# Fitting a helical minibinder to an SCP2 domain

A protein surface that mixes exposed hydrophobic groups with charges of both signs poses a chemical problem: a binder must cover the oily patches without stripping water from charged groups and leaving them unpaired. The target here, an SCP2 domain-containing protein from Alphaproteobacteria, offered such a surface to a minibinder of 64 residues. All structures and changes in binding described here were computed, and none was confirmed by measurement.

Target sequence: MTFEDLSPQQLLSALATYLEKEVSGASPIGAILKFEYPDGGWLVIDGTGSTNRISQKDEDADCVVSLPLETHAQMLRFELDQTTAFREGRMRIKGNIAVALRLAPLISKAFRIPGEDA

Starting binder sequence: SEERRRLQEEIPRLADQYFDKREEIWKEYRRNGGSKEALREALKENDEKYVALIDKVLEELAAQ

Backbone model:
Amino acid sequence: MTFEDLSPQQLLSALATYLEKEVSGASPIGAILKFEYPDGGWLVIDGTGSTNRISQKDEDADCVVSLPLETHAQMLRFELDQTTAFREGRMRIKGNIAVALRLAPLISKAFRIPGEDA
Amino acid sequence: SEERRRLQEEIPRLADQYFDKREEIWKEYRRNGGSKEALREALKENDEKYVALIDKVLEELAAQ
Repeated sequence: MTFEDLSPQQLLSALATYLEKEVSGASPIGAILKFEYPDGGWLVIDGTGSTNRISQKDEDADCVVSLPLETHAQMLRFELDQTTAFREGRMRIKGNIAVALRLAPLISKAFRIPGEDA
Repeated sequence: SEERRRLQEEIPRLADQYFDKREEIWKEYRRNGGSKEALREALKENDEKYVALIDKVLEELAAQ
């Protein structure tokens, strides 16, 4: 089973859990970053407090990154370069792009679903 | 002011350099067949560098 076998809801939930693990112990990004998915749903990283907090609610954000959910999973698995996704029009960024850049160095492990590499 | 404008223009320049450098790192990885672990480390080092550069510009802007 790979992440492509998951329903959009299952994949969104898996990404939310993964991102929370990656950012919860990290330095706050100092702003609100929202990922917006065409298939529905959001992941919001609220880094304005003492920690980074993840939610799936549609909120106002300092930076909004729009991309397909599967594209985001590929990037977090280190299978697709961010520059390629951006140049191919698969990813759009609105707002303060510096906010989006603050997330990247917090990601240390590739995204995996439970049982993928069992 | 001229200083504020110059600092504001530096953010998109740094972002462009950041993406160009990531592309170079990926090209080297694909060309040489290196390990994914080495790719992750190179990307992380580059990410940290540019975040620090951008944070410095933002601090200078806040002081204007």

In the starting model, the binder's first helix lay against the target's Phe78–Asp81 loop and the helix carrying Thr83 and Arg87, and also reached Ile97 and Leu101. Its second helix ran from target Phe78 past Pro105 to Arg102. Every residue numbered above 64 belongs to the target, and every substitution was made in the binder.

## The Asp81 loop and the Arg102 edge

Where W26K was made, the binder's predicted affinity slipped. Binder Trp26, on the first helix, had rested against Phe78, Glu79, Leu80 and Asp81 and hydrogen-bonded to Asp81. The lysine mutant could not be placed reliably on the target. A positive charge might seem suited to an acidic loop, but a thin, flexible chain probably could not replace the broad indole ring.

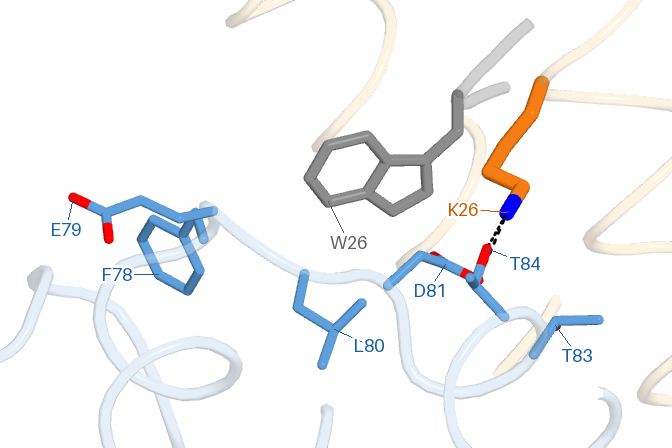
W26K beside target Phe78, Glu79, Leu80 and Asp81, with the old side chain in gray, the new one in orange and target residues in blue. The close-ups each come from a single predicted structure, whose polar contacts are dashed; the text goes by what most predictions agree on, which may be fewer bonds.

For the R22Y mutant, the interface was predicted to bind worse. Binder Arg22, a turn away from Trp26, had formed a salt bridge with Asp81, and with tyrosine no trustworthy complex emerged. Tyrosine can donate a hydrogen bond but has no positive charge to offer a carboxylate.

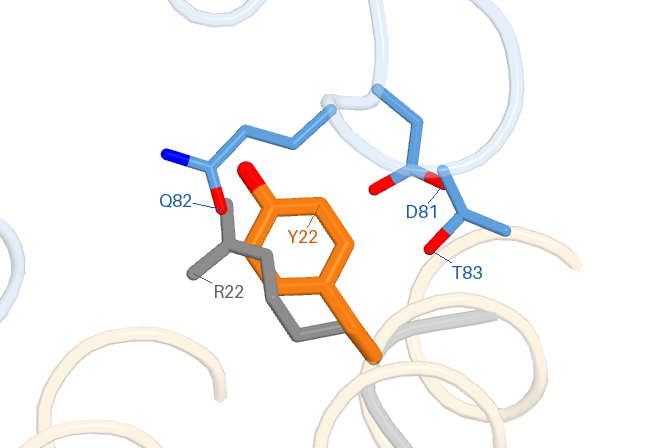
R22Y near target Asp81, Gln82 and Thr83, with the mutant laid onto the earlier design's pose.

The D55L mutant, modelled with the target, was seemingly a weaker binder. Asp55, on the binder's second helix, had paired with Arg102, whereas the mutant's position was uncertain. Leucine presumably left that arginine without its countercharge.

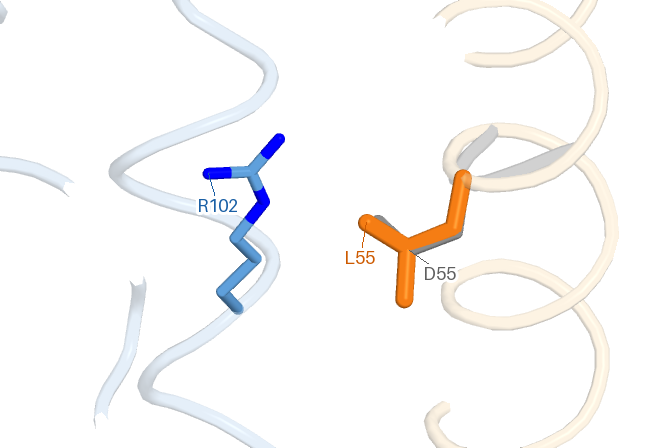
D55L near target Arg102, with the mutant laid onto the earlier design's pose.

## The surface between Phe78, Thr83 and Pro105

The double substitution L39F/D47I left predicted affinity about as it was. On the binder's second helix, Leu39 had only grazed Phe78, and Phe39 found no lasting contact. Binder Asp47 had lain against Ala104 and Pro105, while Ile47 met Leu101 and Pro105. Elsewhere in the binder, Phe19 gained contact with Gln82, Trp26 lost its hydrogen bond to Asp81, and Arg40 and Leu43 came away from Phe78. Gains and losses may have cancelled, but the effects of the two substitutions could not be separated, and neither was kept.

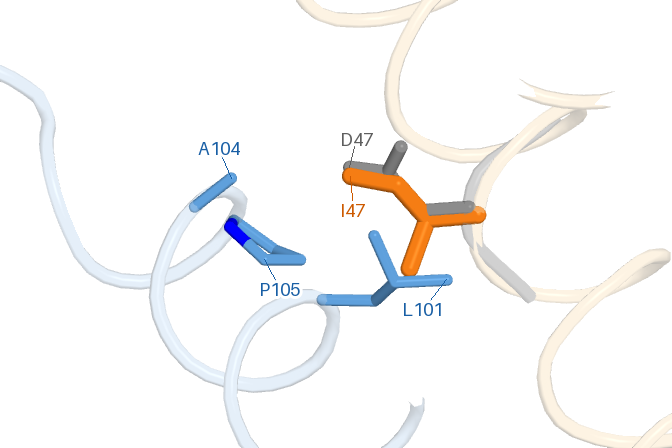
D47I with target Leu101, Ala104 and Pro105, with the old binder laid onto the new pose.

The computed grip of the W26Q mutant on the target loosened. No dependable arrangement replaced the tryptophan's contacts along the Phe78–Asp81 loop. Glutamine, like lysine, can donate a hydrogen bond, so the two results together suggested that the size and flat shape of the ring mattered.

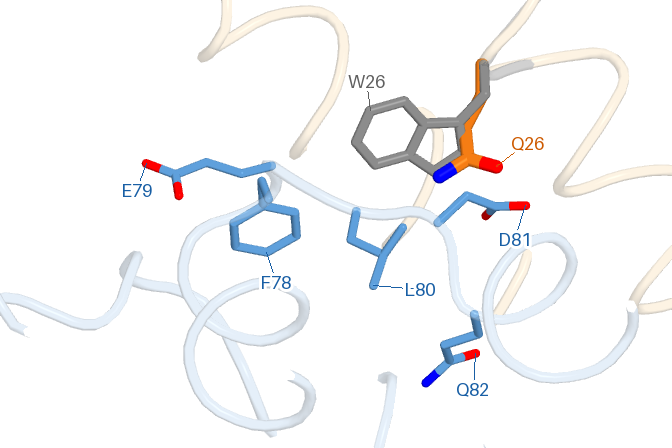
W26Q beside target Phe78 through Gln82, with the mutant laid onto the earlier design's pose.

Where F19Q was made, predicted affinity was preserved. Phe19, on the binder's first helix, had touched Thr83 and made a backbone hydrogen bond with it. Gln19 also touched and hydrogen-bonded to Thr83, which may explain why the aromatic ring was dispensable beside this polar residue. The starting sequence remained the best design so far.

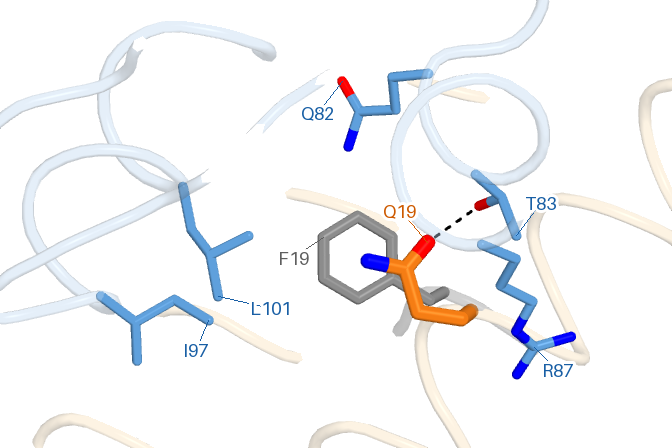
F19Q among target Gln82, Thr83, Arg87, Ile97 and Leu101.

## The margins of the second helix

For the I54W mutant, the modelled interface bound worse. Binder Ile54 had only brushed Ala98 and Leu101, and with tryptophan the binder had no well-defined placement. A light contact need not mean that there is room to fill, and the indole may have been too bulky.

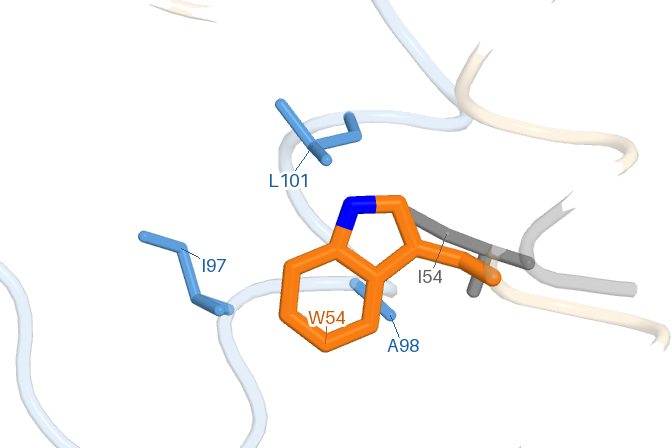
I54W near target Ile97, Ala98 and Leu101.

Modelled with the target, the L39H mutant appeared to be a weaker binder. Binder Leu39 had made only glancing contact with Phe78, and the histidine mutant gave no reliable complex, so direct contacts did little to explain the loss.

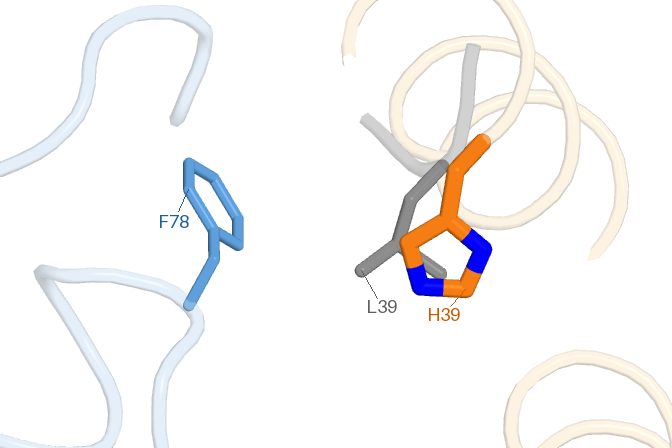
L39H beside target Phe78.

L39I weakened predicted affinity for the target. Although isoleucine is as hydrophobic as the leucine that had skimmed Phe78, the binding geometry became uncertain. Since phenylalanine had been tolerated here alongside D47I, the position may depend on both shape and hydrophobicity, perhaps for the binder's own folding.

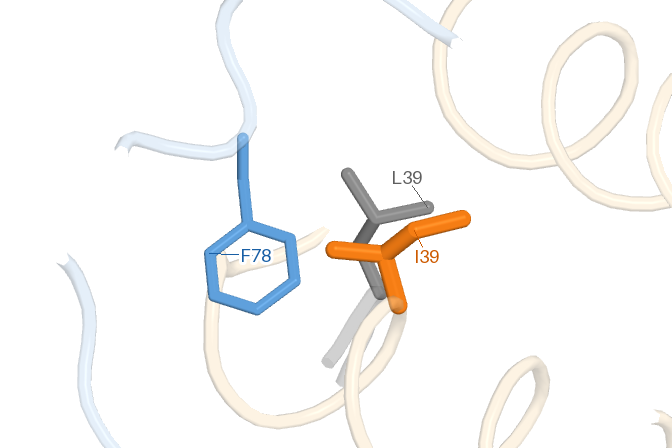
L39I beside target Phe78.

The predicted grip of the I54L mutant neither tightened nor loosened. Binder Leu54 settled against Ala98, where isoleucine had scarcely reached Ala98 and Leu101. Taken with I54W, this suggested room for a medium-sized aliphatic side chain, and isoleucine stayed.

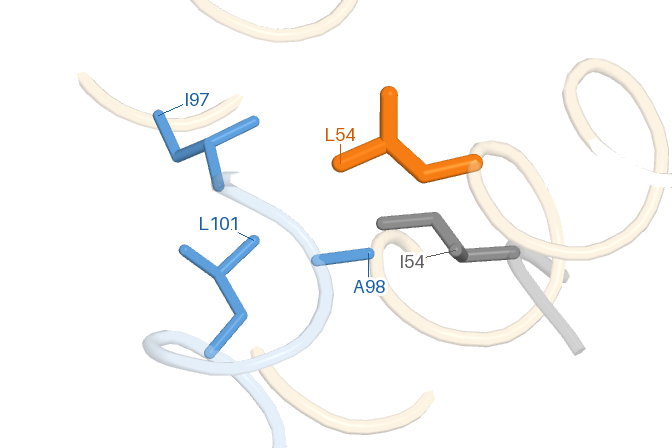
I54L near target Ile97, Ala98 and Leu101.

Where R40F was made, the binder's computed affinity held steady. Binder Arg40 had leaned on Phe78. The phenylalanine kept that contact and extended to Ile107 and Ser108, while binder Phe19 picked up Gln82. Covering more of these target loops brought no evident benefit, and the substitution was not carried forward.

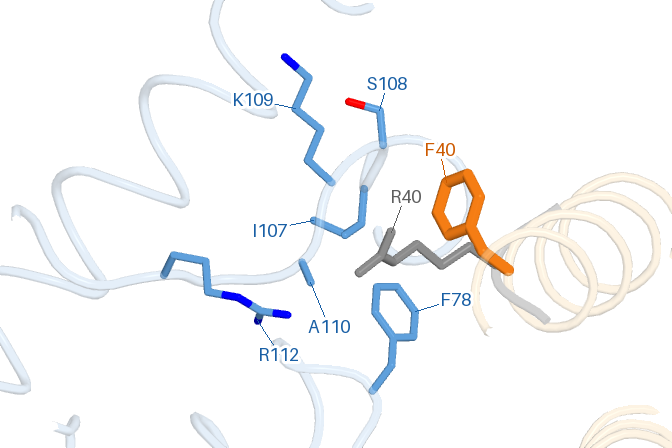
R40F with target Phe78, Ile107, Ser108 and their neighbours.

## The first helix opposite Asp81 and Arg87

For the R22A mutant, binding was predicted to be worse. Alanine removed the group that had formed the salt bridge with Asp81, and the model settled on no convincing complex. A small replacement and a large one had now both fared poorly, pointing to the arginine's charge or reach as the likely asset in this design.

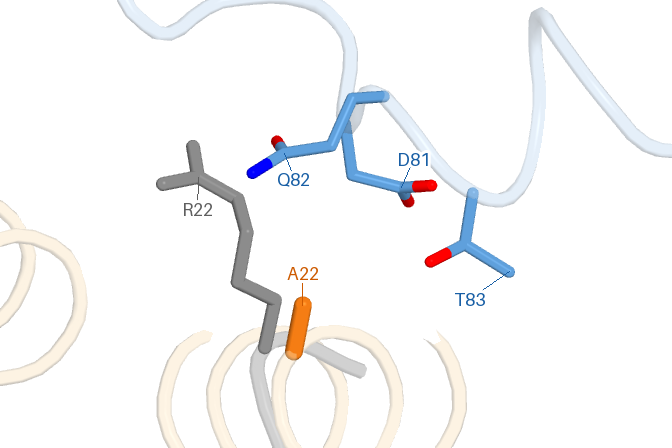
R22A near target Asp81, Gln82 and Thr83, with the mutant laid onto the earlier design's pose.

The D20N mutant, modelled in the complex, seemed no different as a binder. Binder Asp20 had formed a salt bridge with Arg87, while Asn20 made no persistent contact. Binder Glu23 also paired with Arg87 in the starting design, which may have made this bridge redundant. The best design so far was unchanged.

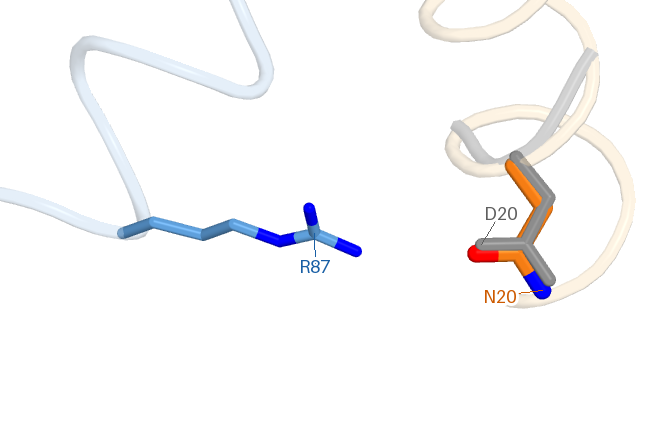
D20N opposite target Arg87.

E23H greatly improved predicted affinity for the target. Binder Glu23 had lain against Thr83 and paired with Arg87. His23 kept the Thr83 contact, gave up the salt bridge and hydrogen-bonded to Asp81. Meanwhile binder Trp26 lost its own hydrogen bond to Asp81, and binder Phe19 gained contact with Ile93. Plausibly, histidine removed a negative charge from the vicinity of Asp81 and supplied a donor instead, with binder Asp20 still available to Arg87. This mutant became the best design so far.

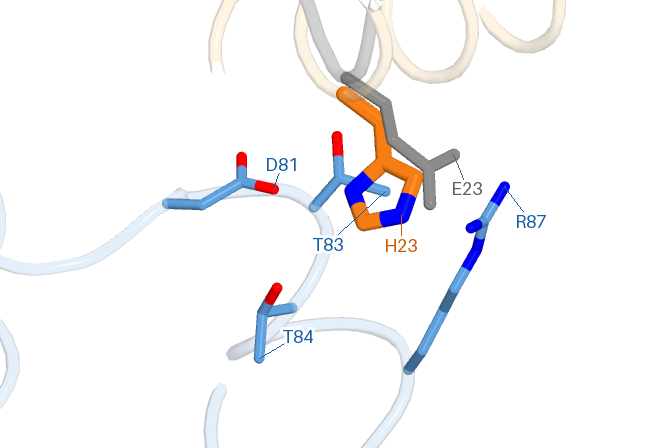
E23H among target Asp81, Thr83, Thr84 and Arg87.

## The second helix over Pro105

With V51A added to the E23H design, the predicted grip tightened greatly. Binder Val51 had contacted Leu101, Arg102 and Pro105, whereas Ala51 touched only Pro105. New contacts appeared on the binder's first helix, between Ile11 and Ala98, Ala15 and Leu101, and Phe19 and Gln82, although binder Arg22 lost a hydrogen bond to Gln82. The smaller side chain may have let the whole binder seat more closely, and alanine also suits a helix better than valine does. V51A was carried forward.

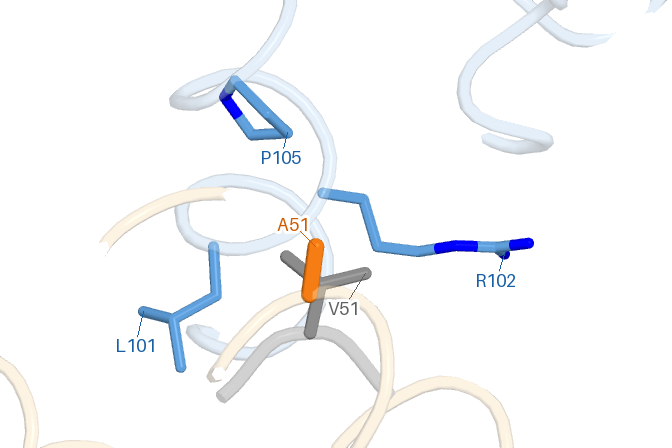
V51A against target Leu101, Arg102 and Pro105.

Where Q8N/K44H was made in the E23H/V51A design, predicted affinity climbed. Position 8, on the binder's first helix, had no stable target contact before or after. Binder Lys44 had hydrogen-bonded to the backbone of Pro105 and touched Ser108, while His44 rested against Pro105. Aromatic rings often sit favorably on proline, but neither substitution was tried alone, so neither could take the credit. Both were kept.

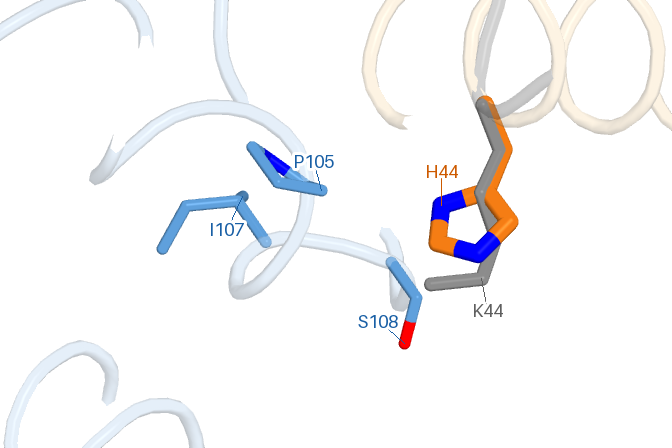
K44H near target Pro105, Ile107 and Ser108.

## The interface as a whole

The best design overall carried Q8N/E23H/K44H/V51A. Its interface was modelled with confidence, and it was predicted to bind far better than the starting design.

Final binder sequence: SEERRRLNEEIPRLADQYFDKRHEIWKEYRRNGGSKEALREALHENDEKYAALIDKVLEELAAQ

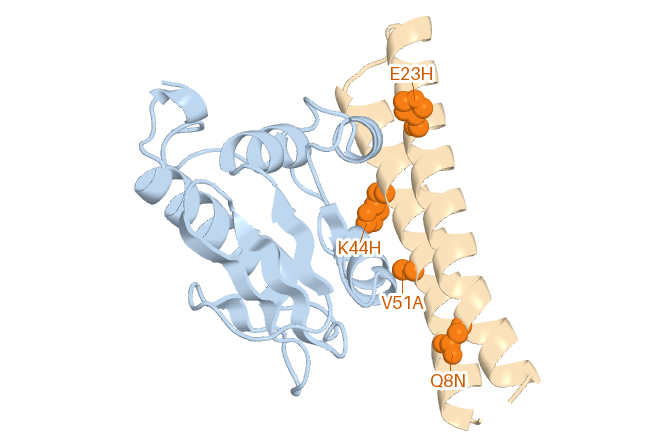
The whole final complex, with the target in pale blue, the binder in pale orange and the Q8N/E23H/K44H/V51A side chains as orange spheres.

On the binder's first helix, the predictions favored tryptophan at 26 to cover the target's Phe78–Asp81 loop, and histidine over glutamate at 23 to engage Asp81. Arginine was preferred at 22 in the starting design, although its salt bridge was absent from the final model. Position 19 accepted phenylalanine or glutamine against Thr83, and the charge at 20 was dispensable while Glu23 was present.

On the second helix, the predictions favored aspartate at 55 opposite Arg102, a small alanine at 51 over Pro105, a medium aliphatic side chain at 54 and leucine at 39. Histidine at 44 was favored together with asparagine at 8. They argued against flexible polar replacements for Trp26, uncharged replacements for Arg22 or Asp55, tryptophan at 54, and histidine or isoleucine at 39. Added hydrophobic bulk brought no predicted gain, and the largest improvements came from changing a polar partner near Asp81 and trimming a side chain near Pro105.